A tryptophan closed the chain of the target, a Knr4/Smi1-like domain-containing protein from Chryseobacterium, and lay beside a hydrophobic patch bordered by acidic residues. The starting design, a 74-residue minibinder, met this site with its second and third helices. Every structure and binding outcome described here was computed rather than measured.

Target sequence: MDITILKSYNANKNSLERHRLRNPEGMSLTEIQELEMALNGGNLFPKAFREYLYIGGKYNALGFNTGLGDFKGMDTYYKKKVKARGLRIDRPYLIIDSFEGYICMFIYLDEGDNPTVWFCSIDEDYDSEDGKSIWKVPEPNFSALVDDLVNKALKGLTPW

Starting binder sequence: MDPEDLEDARKTLEGKPPELLQRFLDALEEYAKAQAEGRGLDPRKYVKDDEDVEKLKAVLARSRLRRFEKNRKQ

Computed backbone of the complex, before any changes:
Amino acid sequence: MDITILKSYNANKNSLERHRLRNPEGMSLTEIQELEMALNGGNLFPKAFREYLYIGGKYNALGFNTGLGDFKGMDTYYKKKVKARGLRIDRPYLIIDSFEGYICMFIYLDEGDNPTVWFCSIDEDYDSEDGKSIWKVPEPNFSALVDDLVNKALKGLTPW
Amino acid sequence: MDPEDLEDARKTLEGKPPELLQRFLDALEEYAKAQAEGRGLDPRKYVKDDEDVEKLKAVLARSRLRRFEKNRKQ
Repeated sequence: MDITILKSYNANKNSLERHRLRNPEGMSLTEIQELEMALNGGNLFPKAFREYLYIGGKYNALGFNTGLGDFKGMDTYYKKKVKARGLRIDRPYLIIDSFEGYICMFIYLDEGDNPTVWFCSIDEDYDSEDGKSIWKVPEPNFSALVDDLVNKALKGLTPW
Repeated sequence: MDPEDLEDARKTLEGKPPELLQRFLDALEEYAKAQAEGRGLDPRKYVKDDEDVEKLKAVLARSRLRRFEKNRKQ
């Protein structure tokens, strides 16, 4: 796979074990395509997210928590909880991170190659400071978030 | 110890045995270390009861969110 968006993650992937448990371990293209079939109806994920999976989809070394050990399980869990809370996200979206089963990060699948990243809480007790159940991650897009997390990993800082 | 983490743990454990507080605080300290090392934390090393496990997970989730947002509001 040609890496064009997550250049910092790719350039530093063999250096992250300096401060993390180990270097990233990526998915094969076949494994990525299986996820696209399962979670995006066979359409490609955003290019930046495909790159993320190729570099570190099995172990990212960045601090993303895939929850119960896989993207399919995490996506199913949170989409069920979002629906149970009565939230409506009427655009295609993908769960990418889990805060212990109570808050997730997600990306929209209709924003092209480098999507925005959002929080969603599954209960009002975990809403944002201003009471929102869905709110934007401060970084402008997915690659900016990943770039920040790579920098933190290189410096031995916590991801958050 | 972050004062907000301590207050959240105290509030979450209201009506519970007082010894659980130190277990939650130990978990919060280890969680920060585990994240810095890129490894997970097992809440069942700190508490055994399913209800207490869920309470601990909730405290950890709120702590991670607070830190995430604070470190990016500068």

Binder helix 2 lay against the target's loops, while helix 3 set A61, L65 and F68 on the hydrophobic patch. Side chains from both helices reached the terminal tryptophan, W160. Each mutant was compared with the template, meaning the best design up to that point, initially the starting design.

The first edit, E69→P, replaced a helix 3 glutamate that hydrogen-bonded to target W135 and sat near the like charge of target E129. With E69→P, the binder was predicted to bind far less avidly. The proline touched W160 instead, while binder Q35 and N71 lost their hold on that residue. Proline lacks a backbone amide hydrogen and probably distorted the helix, a cost that new hydrogen bonds elsewhere did not repay.

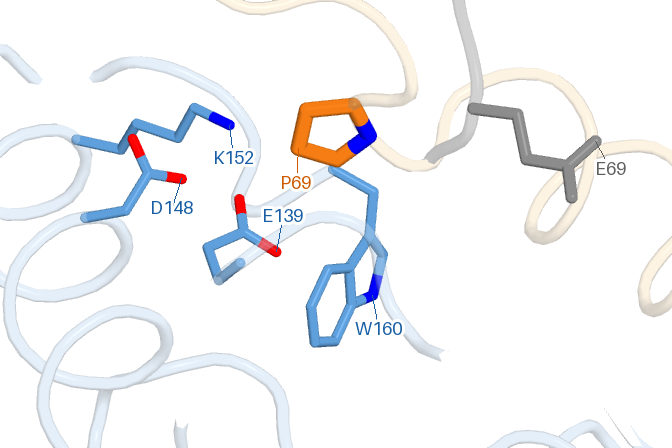
E69→P near target E139, D148, K152 and W160, with the old binder laid onto the new pose, the old side chain gray, the new one orange and target residues blue. These views use one predicted model apiece and draw its polar contacts as dashes; a bond that most other predictions lack is treated as absent in the text.

A61→E altered a small helix 3 residue that rested on target F99. This variant behaved in the model as a severely compromised binder. No reliable pose emerged, so its contacts could not be read. A larger, charged side chain was presumably hard to accommodate against an aromatic ring, with acidic target E100 next door.

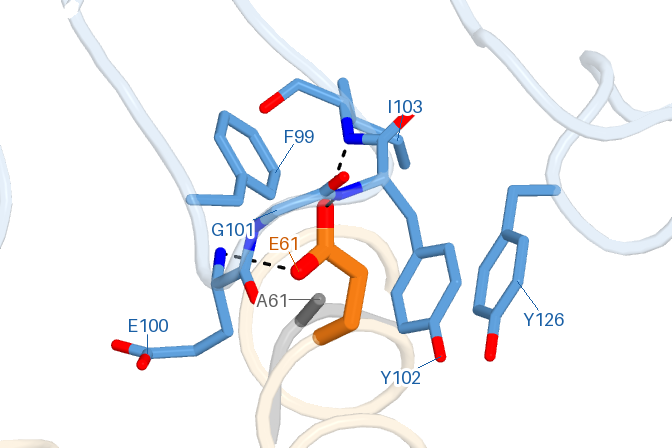
A61→E with target F99, E100, Y102, I103 and Y126.

In helix 2, A36→D replaced an alanine that leaned on target T158 and made a backbone hydrogen bond to target R20. What the edit did was reduce predicted binding. The aspartate only grazed target H19, R20, T158 and P159, forming no salt bridge with the arginine. A methyl group apparently fitted this spot better than a carboxylate, which is costly to strip of water.

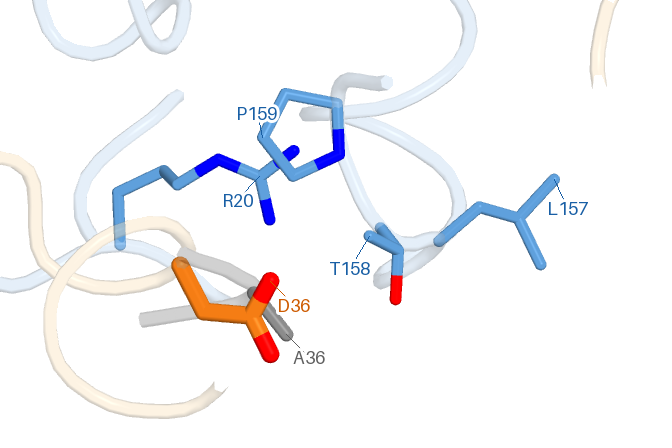
A36→D with target R20, L157, T158 and P159.

F68→Y added a hydroxyl to the helix 3 ring nestled among target M105, F119, V137, L145 and W160. In this binder, the edit reduced computed binding. The tyrosine kept M105, F119 and W160 but lost V137 and L145. Its hydroxyl found no hydrogen-bond partner on the target and probably pushed the ring away from the aliphatic side of the pocket.

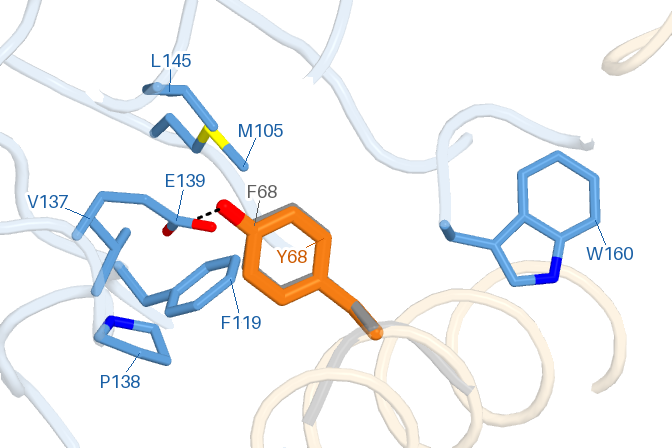
F68→Y with target M105, F119, V137, L145 and W160.

R72→Y changed a helix 3 arginine that formed salt bridges with target E139 and D148, lay against P138 and E139, and hydrogen-bonded to the P159 backbone, although target K152 placed a like charge nearby. Given this edit, the mutant was expected to fall short of the template. The tyrosine preserved the packing and hydrogen-bonded to D148 and K152, but neutral bonds seemed a poor exchange for the salt bridges.

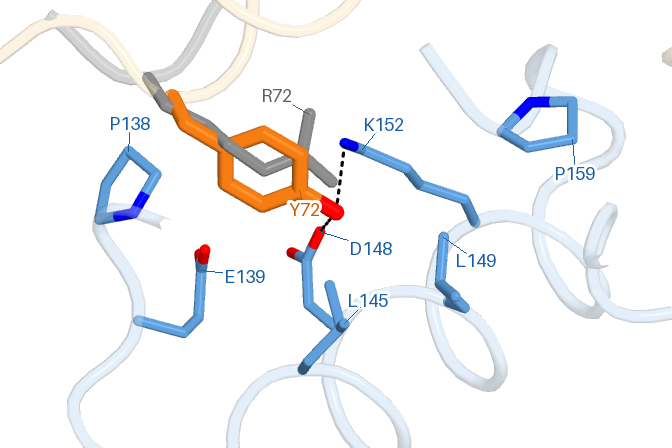
R72→Y with target P138, E139, D148, K152 and P159.

R64→Y replaced another helix 3 arginine, which paired with target D97, hydrogen-bonded to the backbone of G63 and S98, and lay between F99 and W160. With R64→Y, predicted binding was much less avid. The mutant could not be placed on the target with confidence. A phenol probably could not stand in for a guanidinium group, which supplies positive charge and donates hydrogen bonds in several directions.

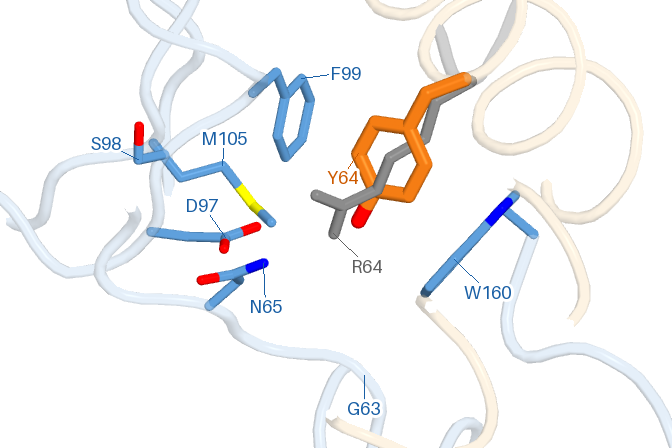
R64→Y with target G63, N65, D97, S98, F99 and W160.

R64→V put a short, branched side chain in place of the same partner of target D97. The variant was modelled as a badly compromised binder. Its pose was also uncertain. Valine had neither the reach nor the polar groups to serve D97 and the neighbouring backbone, suggesting that bulk alone had not been the tyrosine's problem.

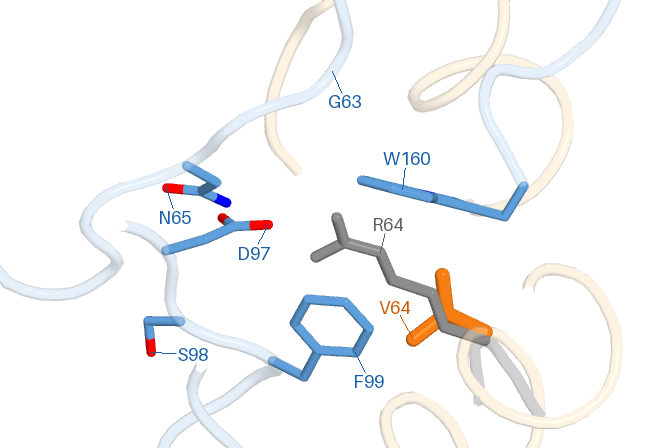
R64→V with target G63, D97, S98, F99 and W160.

At the end of helix 2, E37→L changed a residue joined to target L21 by a hydrogen bond between backbones. The edit basically left predicted binding as it was, and was not retained. Leucine made the same bond, although binder A36 slipped off target T158. A main-chain contact plausibly made little demand on the side chain.

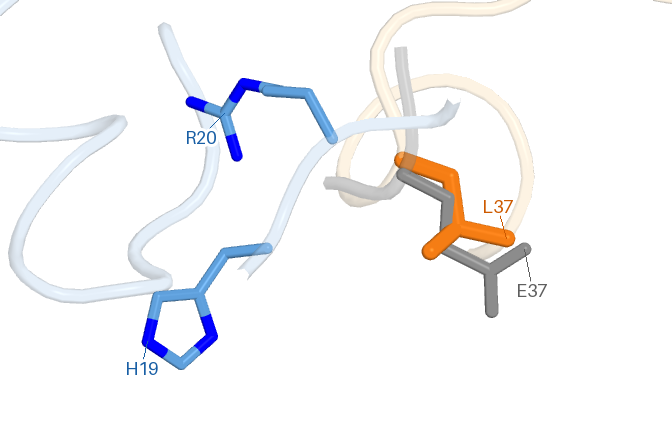
E37→L with target H19 and R20.

Y31→L removed a helix 2 tyrosine that both lay against target E100 and hydrogen-bonded to it. In this binder, the edit weakened modelled binding. Leucine scarcely reached E100, and binder A36 lost target T158. Binder L60 came into contact with E100 and E37 gained a backbone bond to target Y59, but these apparently did not replace the tyrosine's length and hydroxyl.

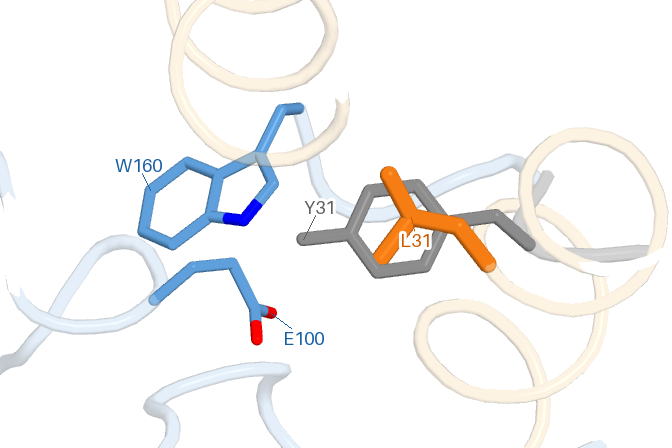
Y31→L with target E100 and W160.

R64→W placed the largest aromatic side chain where arginine had linked target D97, G63 and S98. Given R64→W, the mutant was expected to fall far short of the template. No trustworthy pose was obtained. An indole might have seemed suited to the company of target F99 and W160, but the need here was more likely for a charged donor.

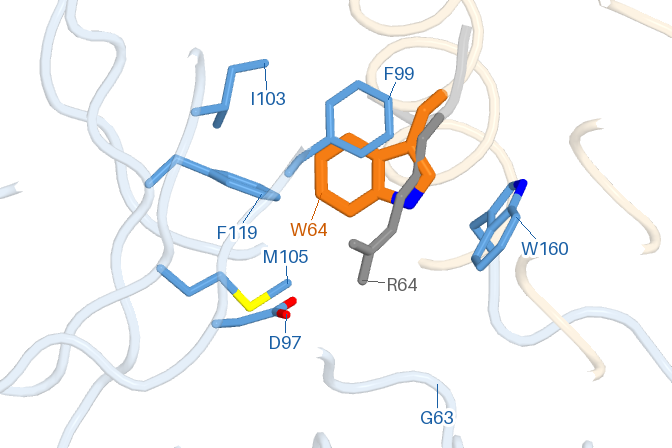
R64→W with target G63, D97, F99, M105, F119 and W160.

A58→I enlarged a helix 3 alanine in contact with target Y102 and Y126. With this edit, the binder was predicted to bind about as before, so the alanine stayed. Isoleucine touched the same tyrosines. The position evidently had room, yet the extra hydrocarbon found no new partner.

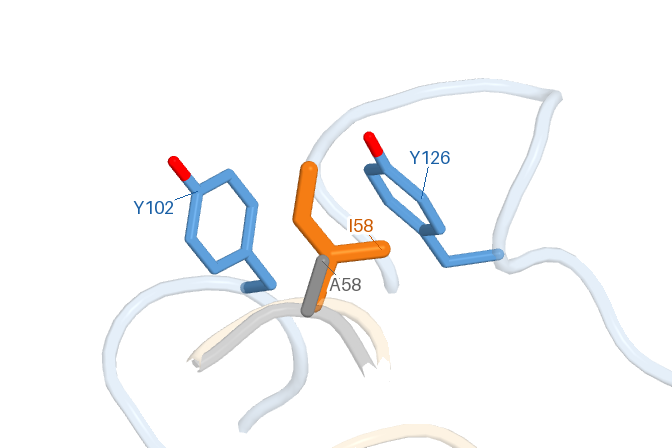
A58→I with target Y102 and Y126.

R72→M exchanged the arginine bridging target E139 and D148 for a flexible, uncharged chain. This variant behaved as a compromised binder in the prediction. Methionine lay against P138, E139 and D148 without salt bridges or the bond to P159. As with tyrosine, packing survived and charge did not, which pointed to charge as the useful feature.

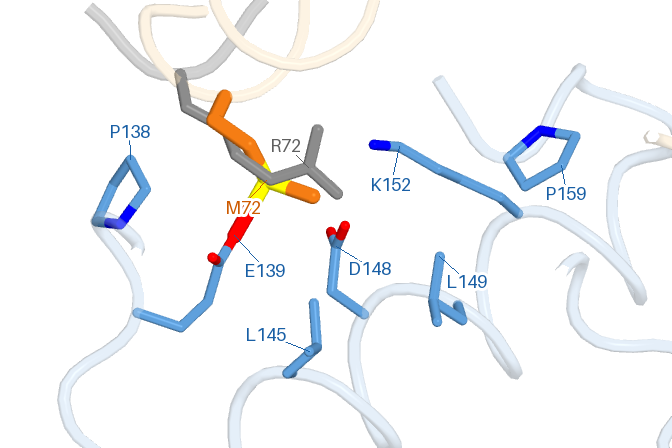
R72→M with target P138, E139, D148, K152 and P159.

Q35→Y changed a helix 2 glutamine that simply rested on target W160. What this edit did was boost predicted binding, and the mutant became the template. Tyrosine kept the W160 contact and added hydrogen bonds to target N65 and E100. Elsewhere, binder F68 reached target P138 and R64 gave up its bond to G63. The gain probably came from a rigid ring that could lie against tryptophan while presenting its hydroxyl to polar neighbours.

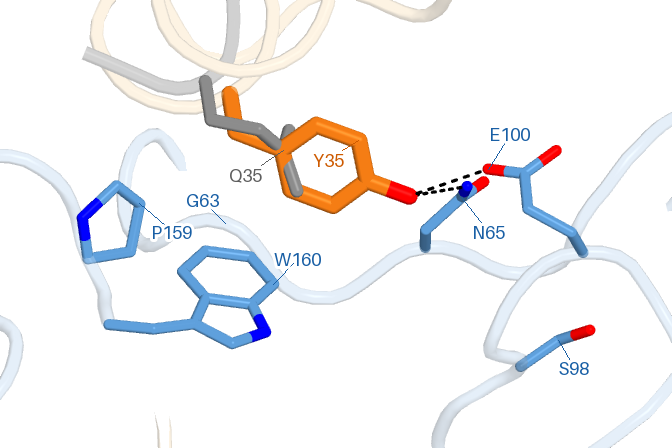
Q35→Y with target G63, N65, S98, E100 and W160.

On the template carrying Y35, R64→S shortened the arginine that still engaged target D97, S98, F99 and W160. In this binder, the edit sharply reduced computed binding. Serine touched only F99, leaving the salt bridge, the backbone bond and the tryptophan contact unmade. Polarity without length or charge was apparently not enough.

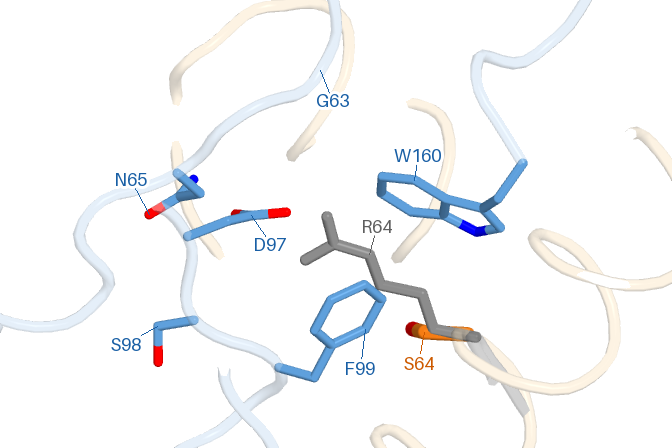
R64→S with target D97, S98, F99 and W160.

A58→R introduced a long, charged side chain where alanine now touched target Y126. Given this edit, the mutant was expected roughly to equal the template, and it was not adopted. Arginine lay against Y102 and Y126, hydrogen-bonded to Y126 and formed a salt bridge with target D123. The richer contacts did not explain the unchanged outcome; perhaps immobilising and desolvating the arginine cancelled their value.

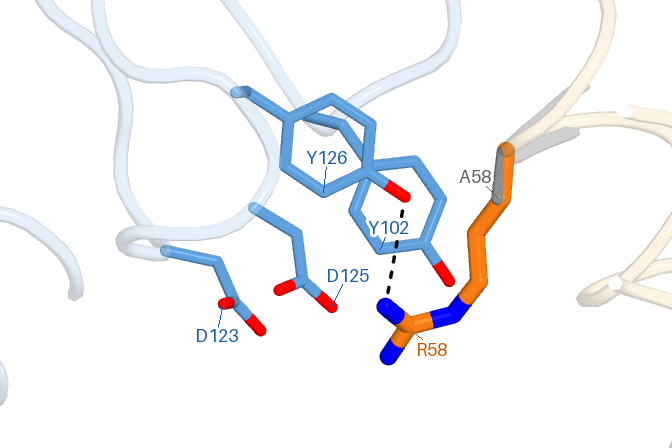
A58→R with target Y102, D123, D125 and Y126.

R64→Y was then tried alongside Y35, again replacing the arginine bound to target D97 and S98. With this edit, the binder was predicted to bind much less avidly than the template. Once more, no dependable pose resulted. The added bonds from helix 2 apparently could not make up for the missing guanidinium group.

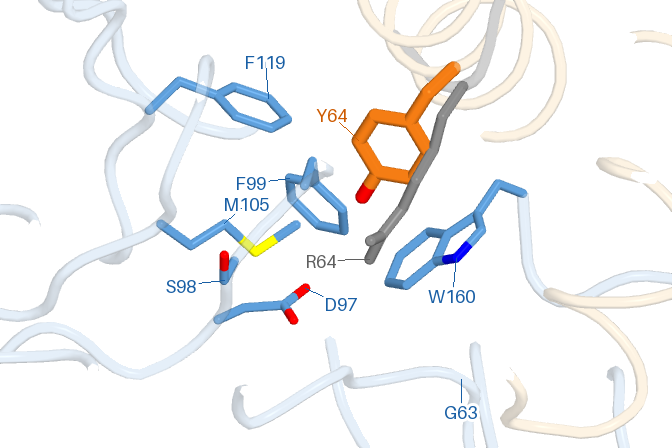
R64→Y in the Y35 template, with target G63, D97, S98, F99 and W160.

N71→Q lengthened a helix 3 amide that hydrogen-bonded to the backbone of target W160. The variant behaved in the model as an improved binder and became the template. Glutamine rested against W160 without that bond; binder R64 regained its bond to target G63, and F68 lost touch with W160. The extra methylene may have allowed a more comfortable fit around the tryptophan, though the contacts offered no clear explanation.

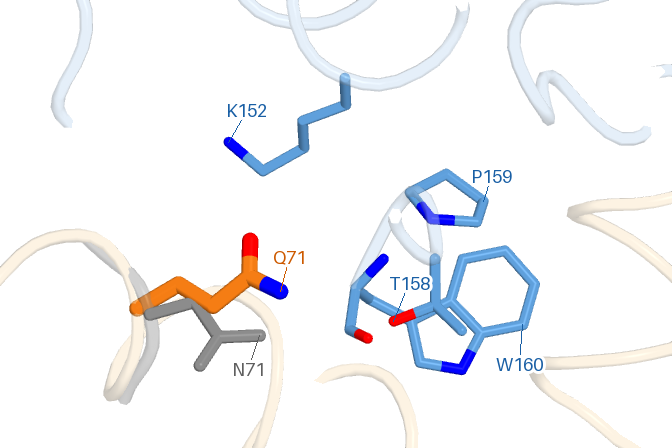
N71→Q with target K152, T158, P159 and W160.

The best design overall was therefore Q35→Y/N71→Q, which had a confidently modelled interface and was predicted to bind better than the starting design.

Final binder sequence: MDPEDLEDARKTLEGKPPELLQRFLDALEEYAKAYAEGRGLDPRKYVKDDEDVEKLKAVLARSRLRRFEKQRKQ

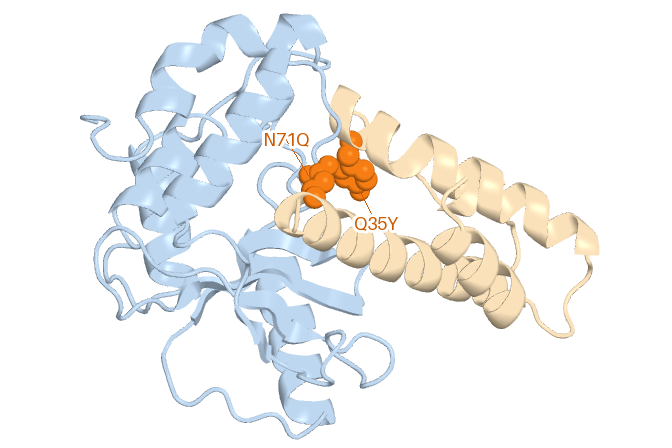
The whole final complex, with the target pale blue, the binder pale orange and the side chains that differ from the start as orange spheres.

For this target, the predictions favored a helix that combined hydrophobic packing with well-placed positive charge. Binder R64, facing target D97 and the adjacent backbone, accepted none of the aromatic, aliphatic or small polar substitutes tried, and R72 was preferred to neutral residues beside target E139 and D148. The hydrophobic patch suited a small alanine at binder position 61 and phenylalanine at 68, with L65, which was never varied, between them. Around target W160, the models favored binder tyrosines at 31 and 35, both bonding to target E100, and glutamine at 71. Binder positions 37 and 58 tolerated the changes tried without gain. The things to avoid were proline at 69 within the binding helix, acidic replacements for the alanines at 36 and 61, a hydroxyl on the ring at 68, and the loss of either arginine at 64 or 72.